# Side-chain changes in a nanobody against a Crp/Fnr family regulator

The target is a Crp/Fnr family transcriptional regulator from a Hyphomicrobiaceae bacterium.

Target sequence: MNSNTQARFDILTYAAARHLPRITIGAGDKLFLKGETADAMYVVVSGTIEVLMFGRILERVGRGGIVGEMALIDGDARCAAALTECDTEVIAIARDTFLDMVREEPKLALAVLHVMAQRLRAATKAAASARHDCDHMEKS

Starting nanobody, numbered sequentially along the chain: EVQLVESGGGLVQAGESLRLSCAASGSSDSILRYGWYRQPPGKQREGVAAIDIDGDTHYAESVKGRFAISKANAKNTVYLQMNSLRPEDTAVYYCKVFTEDDLYWGQGTQVTVSS

Predicted complex (target, then binder):
């Protein structure tokens, strides 16, 4: 069993094999904005996506990474903006397509969950650090 | 709606400095992030520098240590200080502003660095 060598399912290779829509975005432009209706998640083929909340970059997502998964999964509006740092190409995965892909290859769902878990841990650490820094800064 | 006015471009010799300015006017929307982009002759547009709402800065590797981005929040203005200019820095420079509503681009200002 190759669990260590396949701990991360290759989302990009799997998505690329399915002839899904591709989108090219020029440097400094938007993939989506906060509050938009979600109709797809995206896998980065080339370039870099900056995920922003309240004007701050939460994450830079390069080749093989995913963005926009949360709004697709929970059905809510986009919770962050996704802007391009450079010329960027992505594969779009609509909700129904994602469900079909998971039905065919359940490891895709685990891969998406792993990304979400990593992002949750990063967000929790950032919130704890911001509160701690505020306590120090208020001391005169 | 946000309107952007860039200034400060021009022709300089290699090794000299220029300072670009970009003033944002219009809507009272909060500006979340400023950026500078450039398009060299015959090439694709590329990112140069950005400054977020908290003042954190980001730079392209090719300009790191030579260029400095800064902002004056009271004036809704972003600056790009360009030191030790090289002929490779020749480009049209564009200001970009990210608000809660959308992205806005300036018209661009030409910077030409002669050897």
């Amino acid at each position: 069993m190759n669990s260590n060598t396949q701990a991360r399912f290759d989302i990009l290779t799997y998505a690329a094999a399915r002839h899904l829509p591709r989108i090219t975005i020029g440097a400094g432009d938007k993939l989506f904005l906060k509050g938009e209706t979600a109709d797809a998640m995206y896998v980065v083929v080339s370039g870099t996506i900056e995920v922003l909340m309240f004007g701050r970059i939460l994450e830079r997502v390069g080749r093989g990474g995913i963005v926009g998964e949360m709004a697709l999964i929970d059905g809510d509006a986009r919770c962050a903006a996704a802007l391009t740092e450079c010329d960027t190409e992505v594969i779009a995965i609509a909700r129904d397509t994602f469900l079909d892909m998971v039905r065919e290859e359940p490891k895709l769902a685990l891969a998406v969950l792993h990304v979400m878990a990593q992002r949750l841990r990063a967000a929790t650490k950032a919130a704890a650090s911001a509160r701690h820094d505020c306590d120090h800064m208020e001391k005169s | 709606e946000v309107q952007l006015v860039e200034s400060g471009g021009g022709l300089v010799q290699a090794g000299e400095s220029l300072r670009l300015s970009c003033a944002a006017s219009g809507s009272s929307d909060s500006i979340l992030r400023y950026g500078w982009y450039r398009q060299p002759p015959g090439k694709q547009r590329e990112g140069v520098a950005a400054i977020d709402i908290d003042g954190d800065t980001h730079y392209a590797e090719s300009v790191k240590g030579r260029f400095a981005i800064s902002k004056a929040n009271a004036k809704n203005t972003v600056y790009l200080q360009m030191n030790s200019l090289r002929p490779e820095d020749t480009a049209v420079y564009y200001c970009k502003v990210f608000t809660e509503d959308d992205l806005y681009w300036g018209q661009g200002t030409q910077v030409t660095v002669s050897s």

Every structure and every shift in binding described here is computed from modelled interfaces rather than measured.

## CDR3 and the target surface from K30 to L83

The first step puts D102N into the binder's CDR3, and on this prediction it would make binding weaker. D102 forms a salt bridge with target K30, whereas the neutral asparagine only grazes target L33. The binder also shifts, and its R45 loses its bonds to target A27 and D29. New contacts, including a salt bridge from binder K96 to target D29, apparently do not compensate. The starting design remains the baseline, the design on which each step is built and against which it is judged.

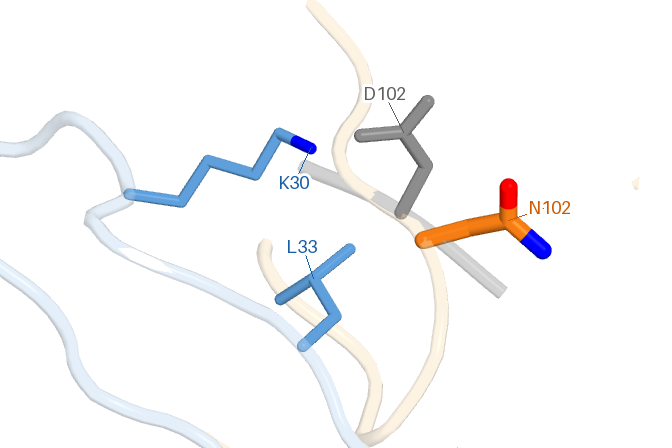
D102N is shown with target K30 and L33, with the old side chain in gray, the new one in orange and target residues in blue. Each close-up shows one of several predicted models, with close polar atoms joined by dashes; some don't hold up in repeat predictions, and the text doesn't count them.

Next comes F98W/L103S, which presumably leaves the binder inferior to the baseline at binding the target. Both positions are in CDR3. F98 rests on a hydrophobic patch made of target L33, L52, A81 and L83, and L103 lies against target D29, K30 and L83. The variant cannot be placed reliably, so its contacts are unknown. Tryptophan may crowd the patch, or serine may leave too little nonpolar surface.

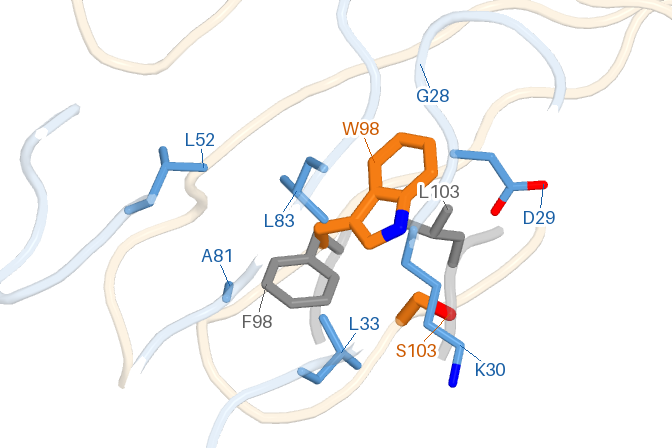
F98W/L103S is shown with target G28, D29, K30, L33, L52, A81 and L83.

Carrying D102L, the binder is predicted to bind worse than the baseline. No dependable pose emerges, but leucine cannot replace the salt bridge to target K30. Asparagine keeps roughly the shape of aspartate and leucine does not, yet both lose ground, which points to the negative charge as the useful feature.

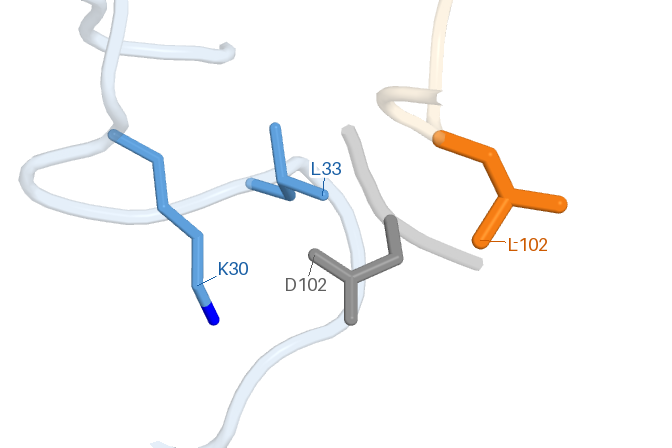
D102L is shown with target K30 and L33.

With D52N/F98L, the modelled grip on the target loosens. Binder D52, in CDR2, only brushes target G55 and R56, and asparagine removes its charge. Leucine at 98 offers the hydrophobic patch a smaller side chain that is still nonpolar. The pose is uncertain, and the loss cannot be assigned to either change.

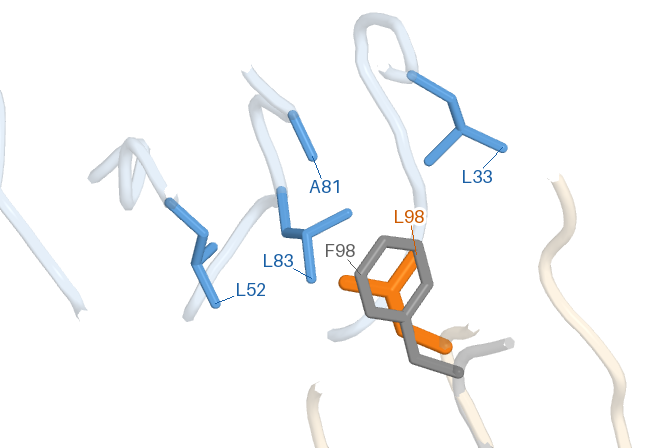
F98L is shown with target L33, L52, A81 and L83.

The D52E/F98V variant has a predicted affinity far below the baseline's. Glutamate keeps the charge at binder position 52 but lengthens the side chain, while the short, branched valine may struggle to reach the patch that F98 covers. That is only a guess, since the changes come together and the model settles on no clear arrangement. The starting design stays the baseline.

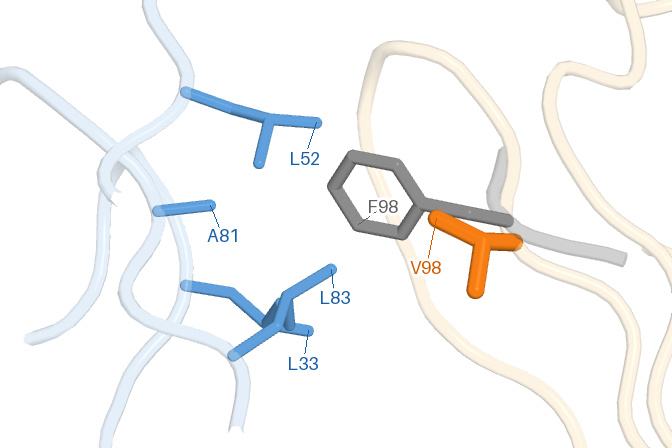
F98V is shown with target L33, L52, A81 and L83.

## Contacts around target G55 and L83

Against the baseline, L32P/D52N roughly ties on predicted affinity. In CDR1, L32 lies against target G55. The binder moves in the variant, bringing P32 onto target L52 and letting N52 hydrogen-bond to target E50 and lean on target I57. Binder R33 gains contacts with target L83 and T84, but binder R45 loses its hydrogen bond to the backbone of target A27. The gains and losses seem to cancel, and the pair is not kept.

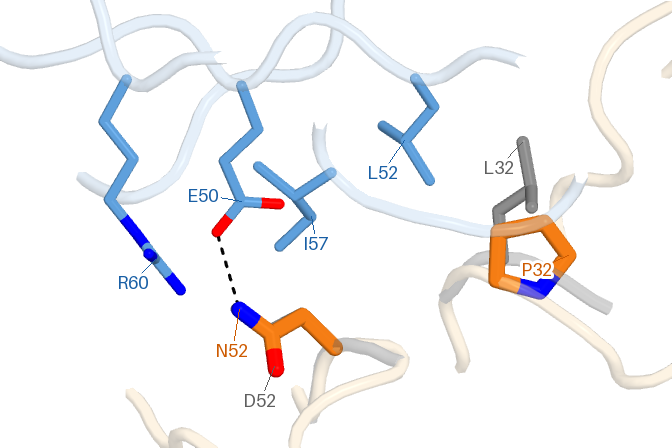
L32P/D52N is shown with target E50, L52, I57 and R60, with the old binder laid onto the new pose.

On this prediction, L32E/D52N would weaken binding. The pair removes a negative charge from CDR2 and puts one in CDR1, in place of the leucine that touches target G55. It differs from the previous variant only at binder position 32, so glutamate seems to suit this setting less well than proline. Without a trustworthy pose, the reason is unclear.

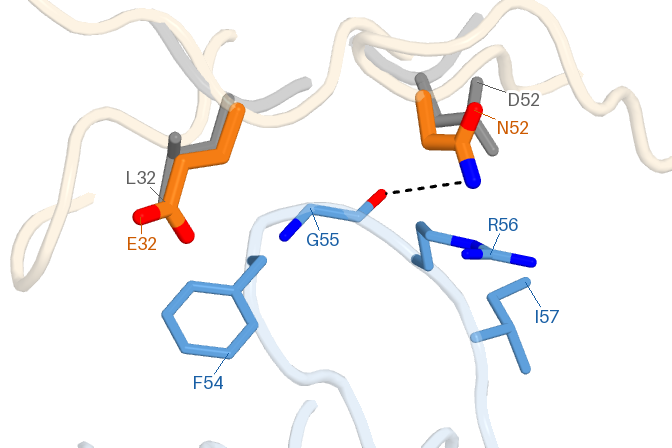
L32E/D52N is shown with target F54, G55, R56 and I57.

L103M presumably makes the binder inferior to the baseline in affinity. The leucine spans target D29, K30 and L83, but methionine keeps only the contact with K30. The pose shifts, and although binder L32 and R33 pick up contacts, binder R45 again loses its bonds to target A27 and D29. Being hydrophobic is apparently not enough at 103, where the branched shape of leucine may fit better than a flexible, unbranched chain. L103 stays.

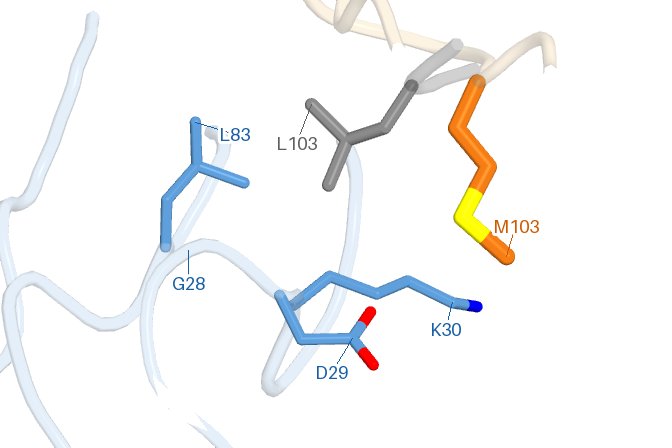
L103M is shown with target G28, D29, K30 and L83.

## CDR2 and the target's R56 and R60

Carrying H58E, the binder is predicted to bind far better than the baseline. The CDR2 histidine hardly reaches target R60, whereas glutamate forms a salt bridge with it. There are costs, as E58 sits near the like charge of target E50 and binder R33 loses its salt bridge to that residue. Meanwhile, framework Q44 packs against target D87. The likeliest source of the gain is that a nearly idle position now pairs with an available positive charge. H58E is carried forward in the new baseline.

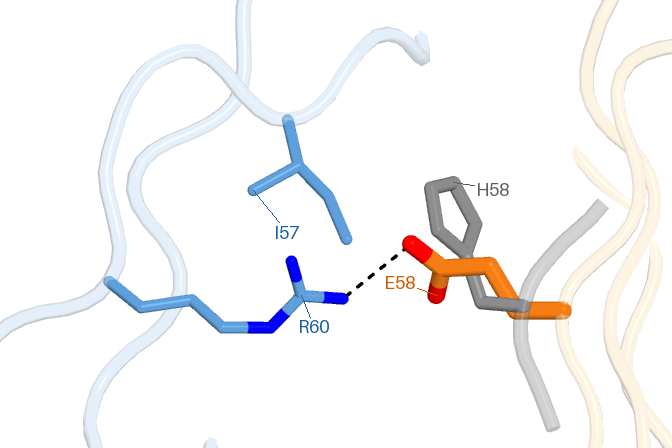
H58E is shown with target I57 and R60.

With D54S, the computed grip neither tightens nor loosens appreciably. Binder D54 forms a salt bridge with target R56, and serine replaces it with a hydrogen bond to the same arginine. A neutral polar partner seems to be enough here, so salt bridges are not all equally valuable. The baseline keeps D54.

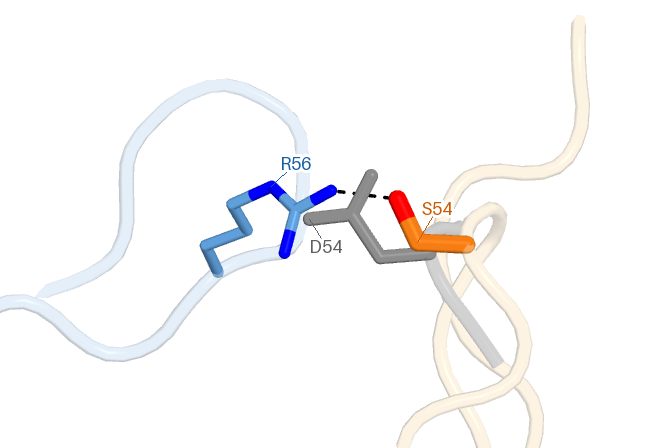
D54S is shown with target R56.

For E58F/F98N, predicted affinity falls far below that of the baseline. Phenylalanine at 58 gives up the salt bridge to target R60. Asparagine at 98 offers a polar amide where F98 now packs against target L52, G55, A81 and L83. No reliable pose is found, and either mismatch could account for the drop.

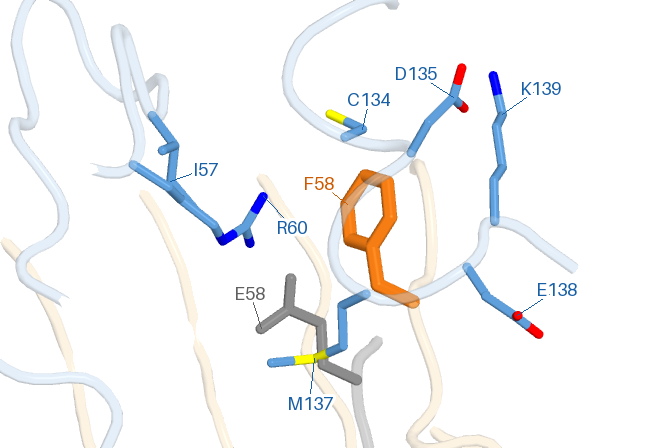
E58F is shown with target I57, R60, C134, D135, M137, E138 and K139.

Against the baseline, R33K/I53L loses heavily on predicted affinity. Binder R33, in CDR1, hydrogen-bonds to the backbone of target G55 and lies against target I57, while binder I53 only skims target F54 and R56. Lysine keeps the charge but lacks the flat guanidinium group, with its several hydrogen-bond donors. That makes R33K the more natural suspect, although the pose is unresolved and the two changes are not separated. Neither is kept.

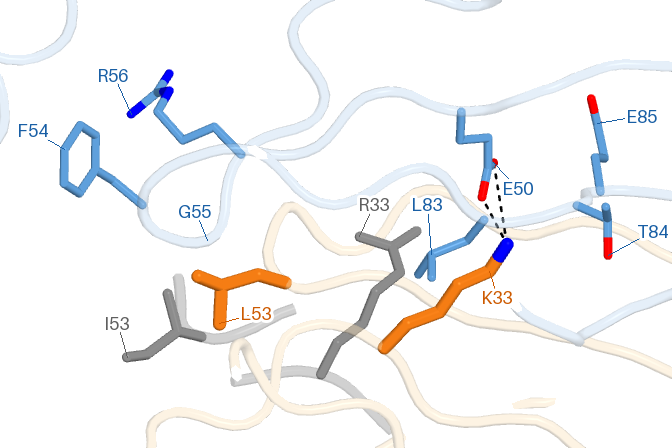
R33K/I53L is shown with target E50, F54, G55, R56, L83, T84 and E85.

## The hydrophobic patch and the target's F54–G55 loop

On this prediction, F98L/D101T would make binding stronger. Of the contacts made by F98, leucine keeps only the one with target L83. Binder D101 grazes target L33, and threonine lightly touches both L33 and K34. Framework W105 gains packing against target D29. These contacts do not readily explain the gain, and neither change can take the credit alone.

F98L was part of a weaker variant earlier, alongside D52N and before H58E, so its effect may depend on what accompanies it. Evidently position 98 need not be aromatic. Both changes join H58E in the baseline.

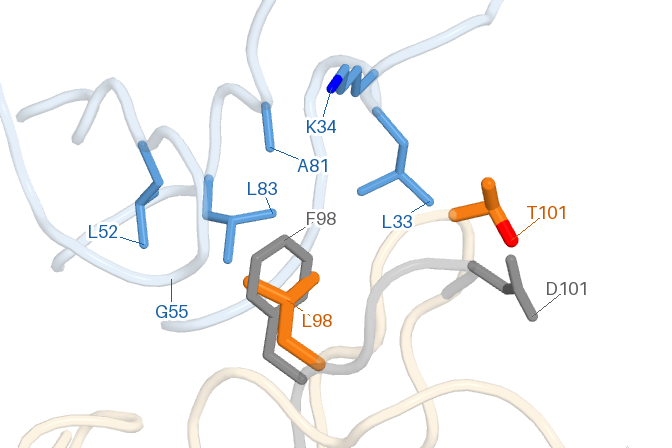
F98L/D101T is shown with target L33, K34, L52, G55, A81 and L83.

L32Q presumably leaves the binder on par with the baseline in binding. Here L32 rests against target F54 and G55. Glutamine keeps the contact with F54 and hydrogen-bonds to the backbone of G55. It looks like an even exchange of nonpolar packing for a polar bond, and L32 is retained.

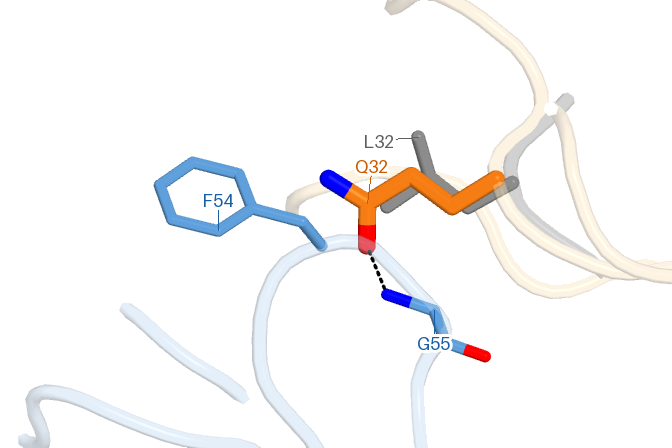
L32Q is shown with target F54 and G55.

Carrying R33Y/T101D, the binder is expected to bind far worse than the baseline. Tyrosine hydrogen-bonds to target E50 and packs against target L52 and I57, but the arginine's bond to the backbone of target G55 is gone. Binder I53 and D54 gain some packing, while binder L32 comes away from target F54 and G55, and binder L98 from target L83.

The restored D101 only brushes target L33, so the bulky ring at 33 is the more plausible source of disruption, though the reversal at 101 may contribute. A side chain can make attractive contacts of its own while others are lost around it. The pair is dropped.

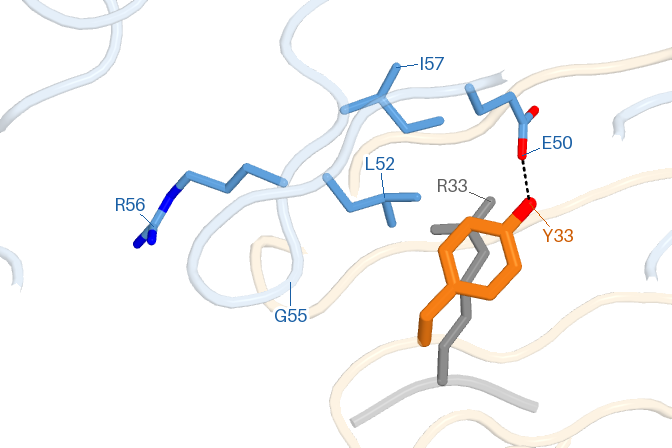
R33Y is shown with target E50, L52, G55, R56 and I57.

L32E/D52N returns on the present baseline, and the modelled grip is about unchanged. Like glutamine, E32 packs against target F54 and hydrogen-bonds to the backbone of target G55. N52 stays in slight contact with target G55 and R56, as D52 does, and binder L103 gains a contact with target L33. The same pair is predicted to weaken the starting design, so the changes adopted since then may help the interface accommodate it. With no gain, it is set aside.

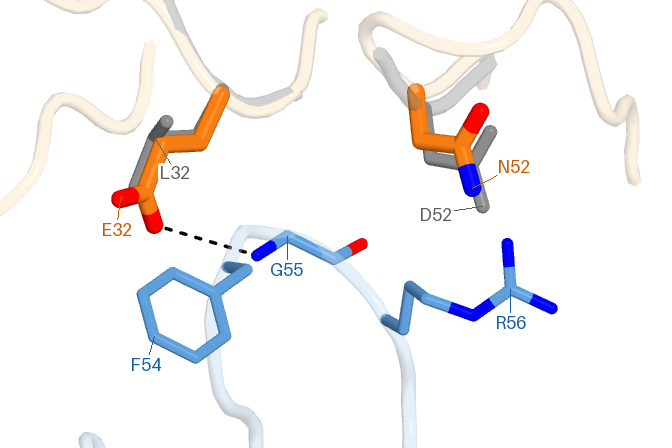
L32E/D52N is shown with target F54, G55 and R56.

## Along CDR2

In the D56E variant, predicted affinity about matches the baseline's. Neither aspartate nor glutamate at this binder position holds a lasting contact with the target, so the extra length has little to act on. Elsewhere, binder E100 gains packing against target K34 and binder W105 loses it against target D29. D56 stays.

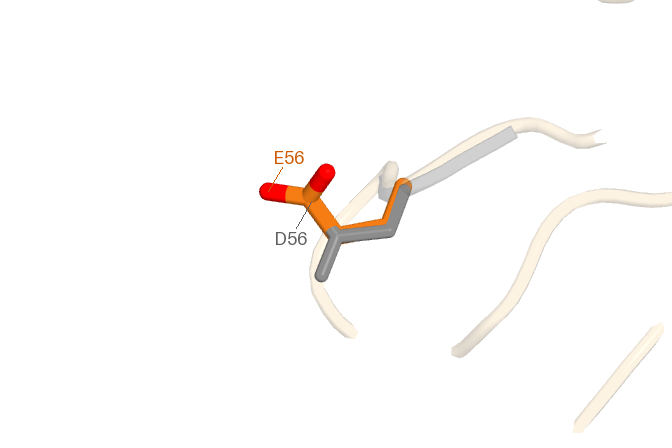
D56E is shown with no target residue close enough to be drawn.

Against the baseline, I53L/E58D comes out level on predicted affinity. Binder position 53 remains peripheral, with leucine just touching target F54. The shorter D58 still forms the salt bridge with target R60 and no longer sits close to target E50. This suggests that charge matters more than length at 58. Since I53L is tolerated here, suspicion for the R33K/I53L loss also falls more firmly on R33K. The baseline is unchanged.

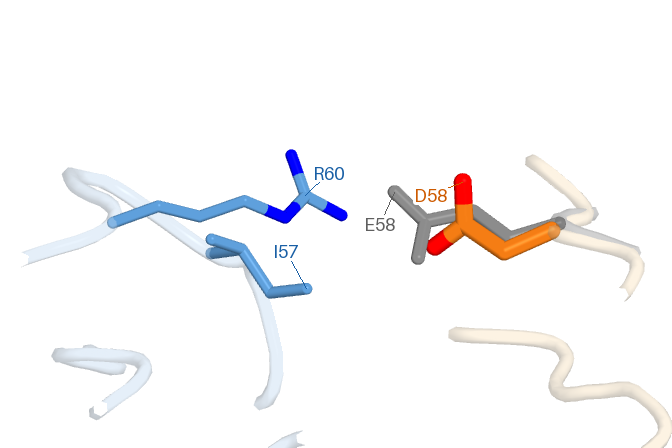
E58D is shown with target I57 and R60.

## What this target wants from a binder

The best design overall carries H58E/F98L/D101T. It is predicted to bind far better than the starting nanobody, and its interface is modelled with confidence.

Final sequence: EVQLVESGGGLVQAGESLRLSCAASGSSDSILRYGWYRQPPGKQREGVAAIDIDGDTEYAESVKGRFAISKANAKNTVYLQMNSLRPEDTAVYYCKVLTETDLYWGQGTQVTVSS

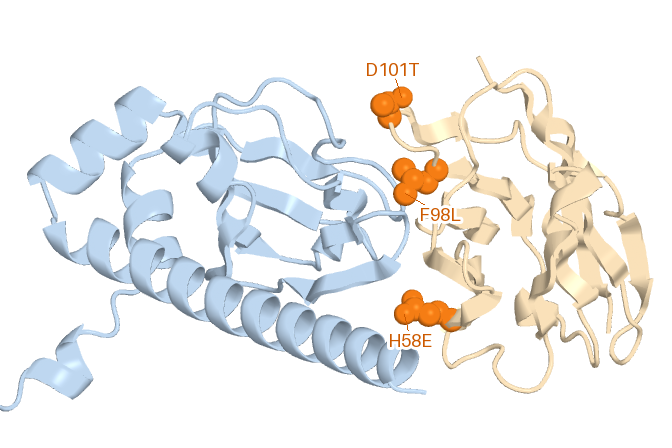
The whole final complex is shown with the target in pale blue, the binder in pale orange and the side chains that differ from the start as orange spheres.

Most clearly, the predictions favor an acidic side chain at binder position 58, facing target R60, and either glutamate or aspartate appears to serve. They also favor aspartate at binder 102, which pairs with target K30 in the starting design, although that bridge is not among the final contacts. Binder 54 can meet target R56 with either an acid or a serine.

Around target L83, they favor leucine at binder 103 and a medium-sized nonpolar residue at 98, best as leucine together with T101. Binder 33 does best as arginine, bonded to the backbone of target G55 and lying along target I57. Binder 32 is more permissive in the final design, and the conservative changes tried at 53 and 56 seem to matter little.

Several contacts come from positions that are never varied, so their worth is untested. In the final model, binder E100 pairs with target K34 and binder Q44 bonds to target D87. Binder Y37, R45, K96 and W105 hold the target's loop from A27 to D29.

The predictions argue against removing the charge at binder 58 or 102, and against methionine at 103. Lysine or tyrosine at 33, serine at 103, and tryptophan, valine or asparagine at 98 also look best avoided, though each is seen only alongside another change.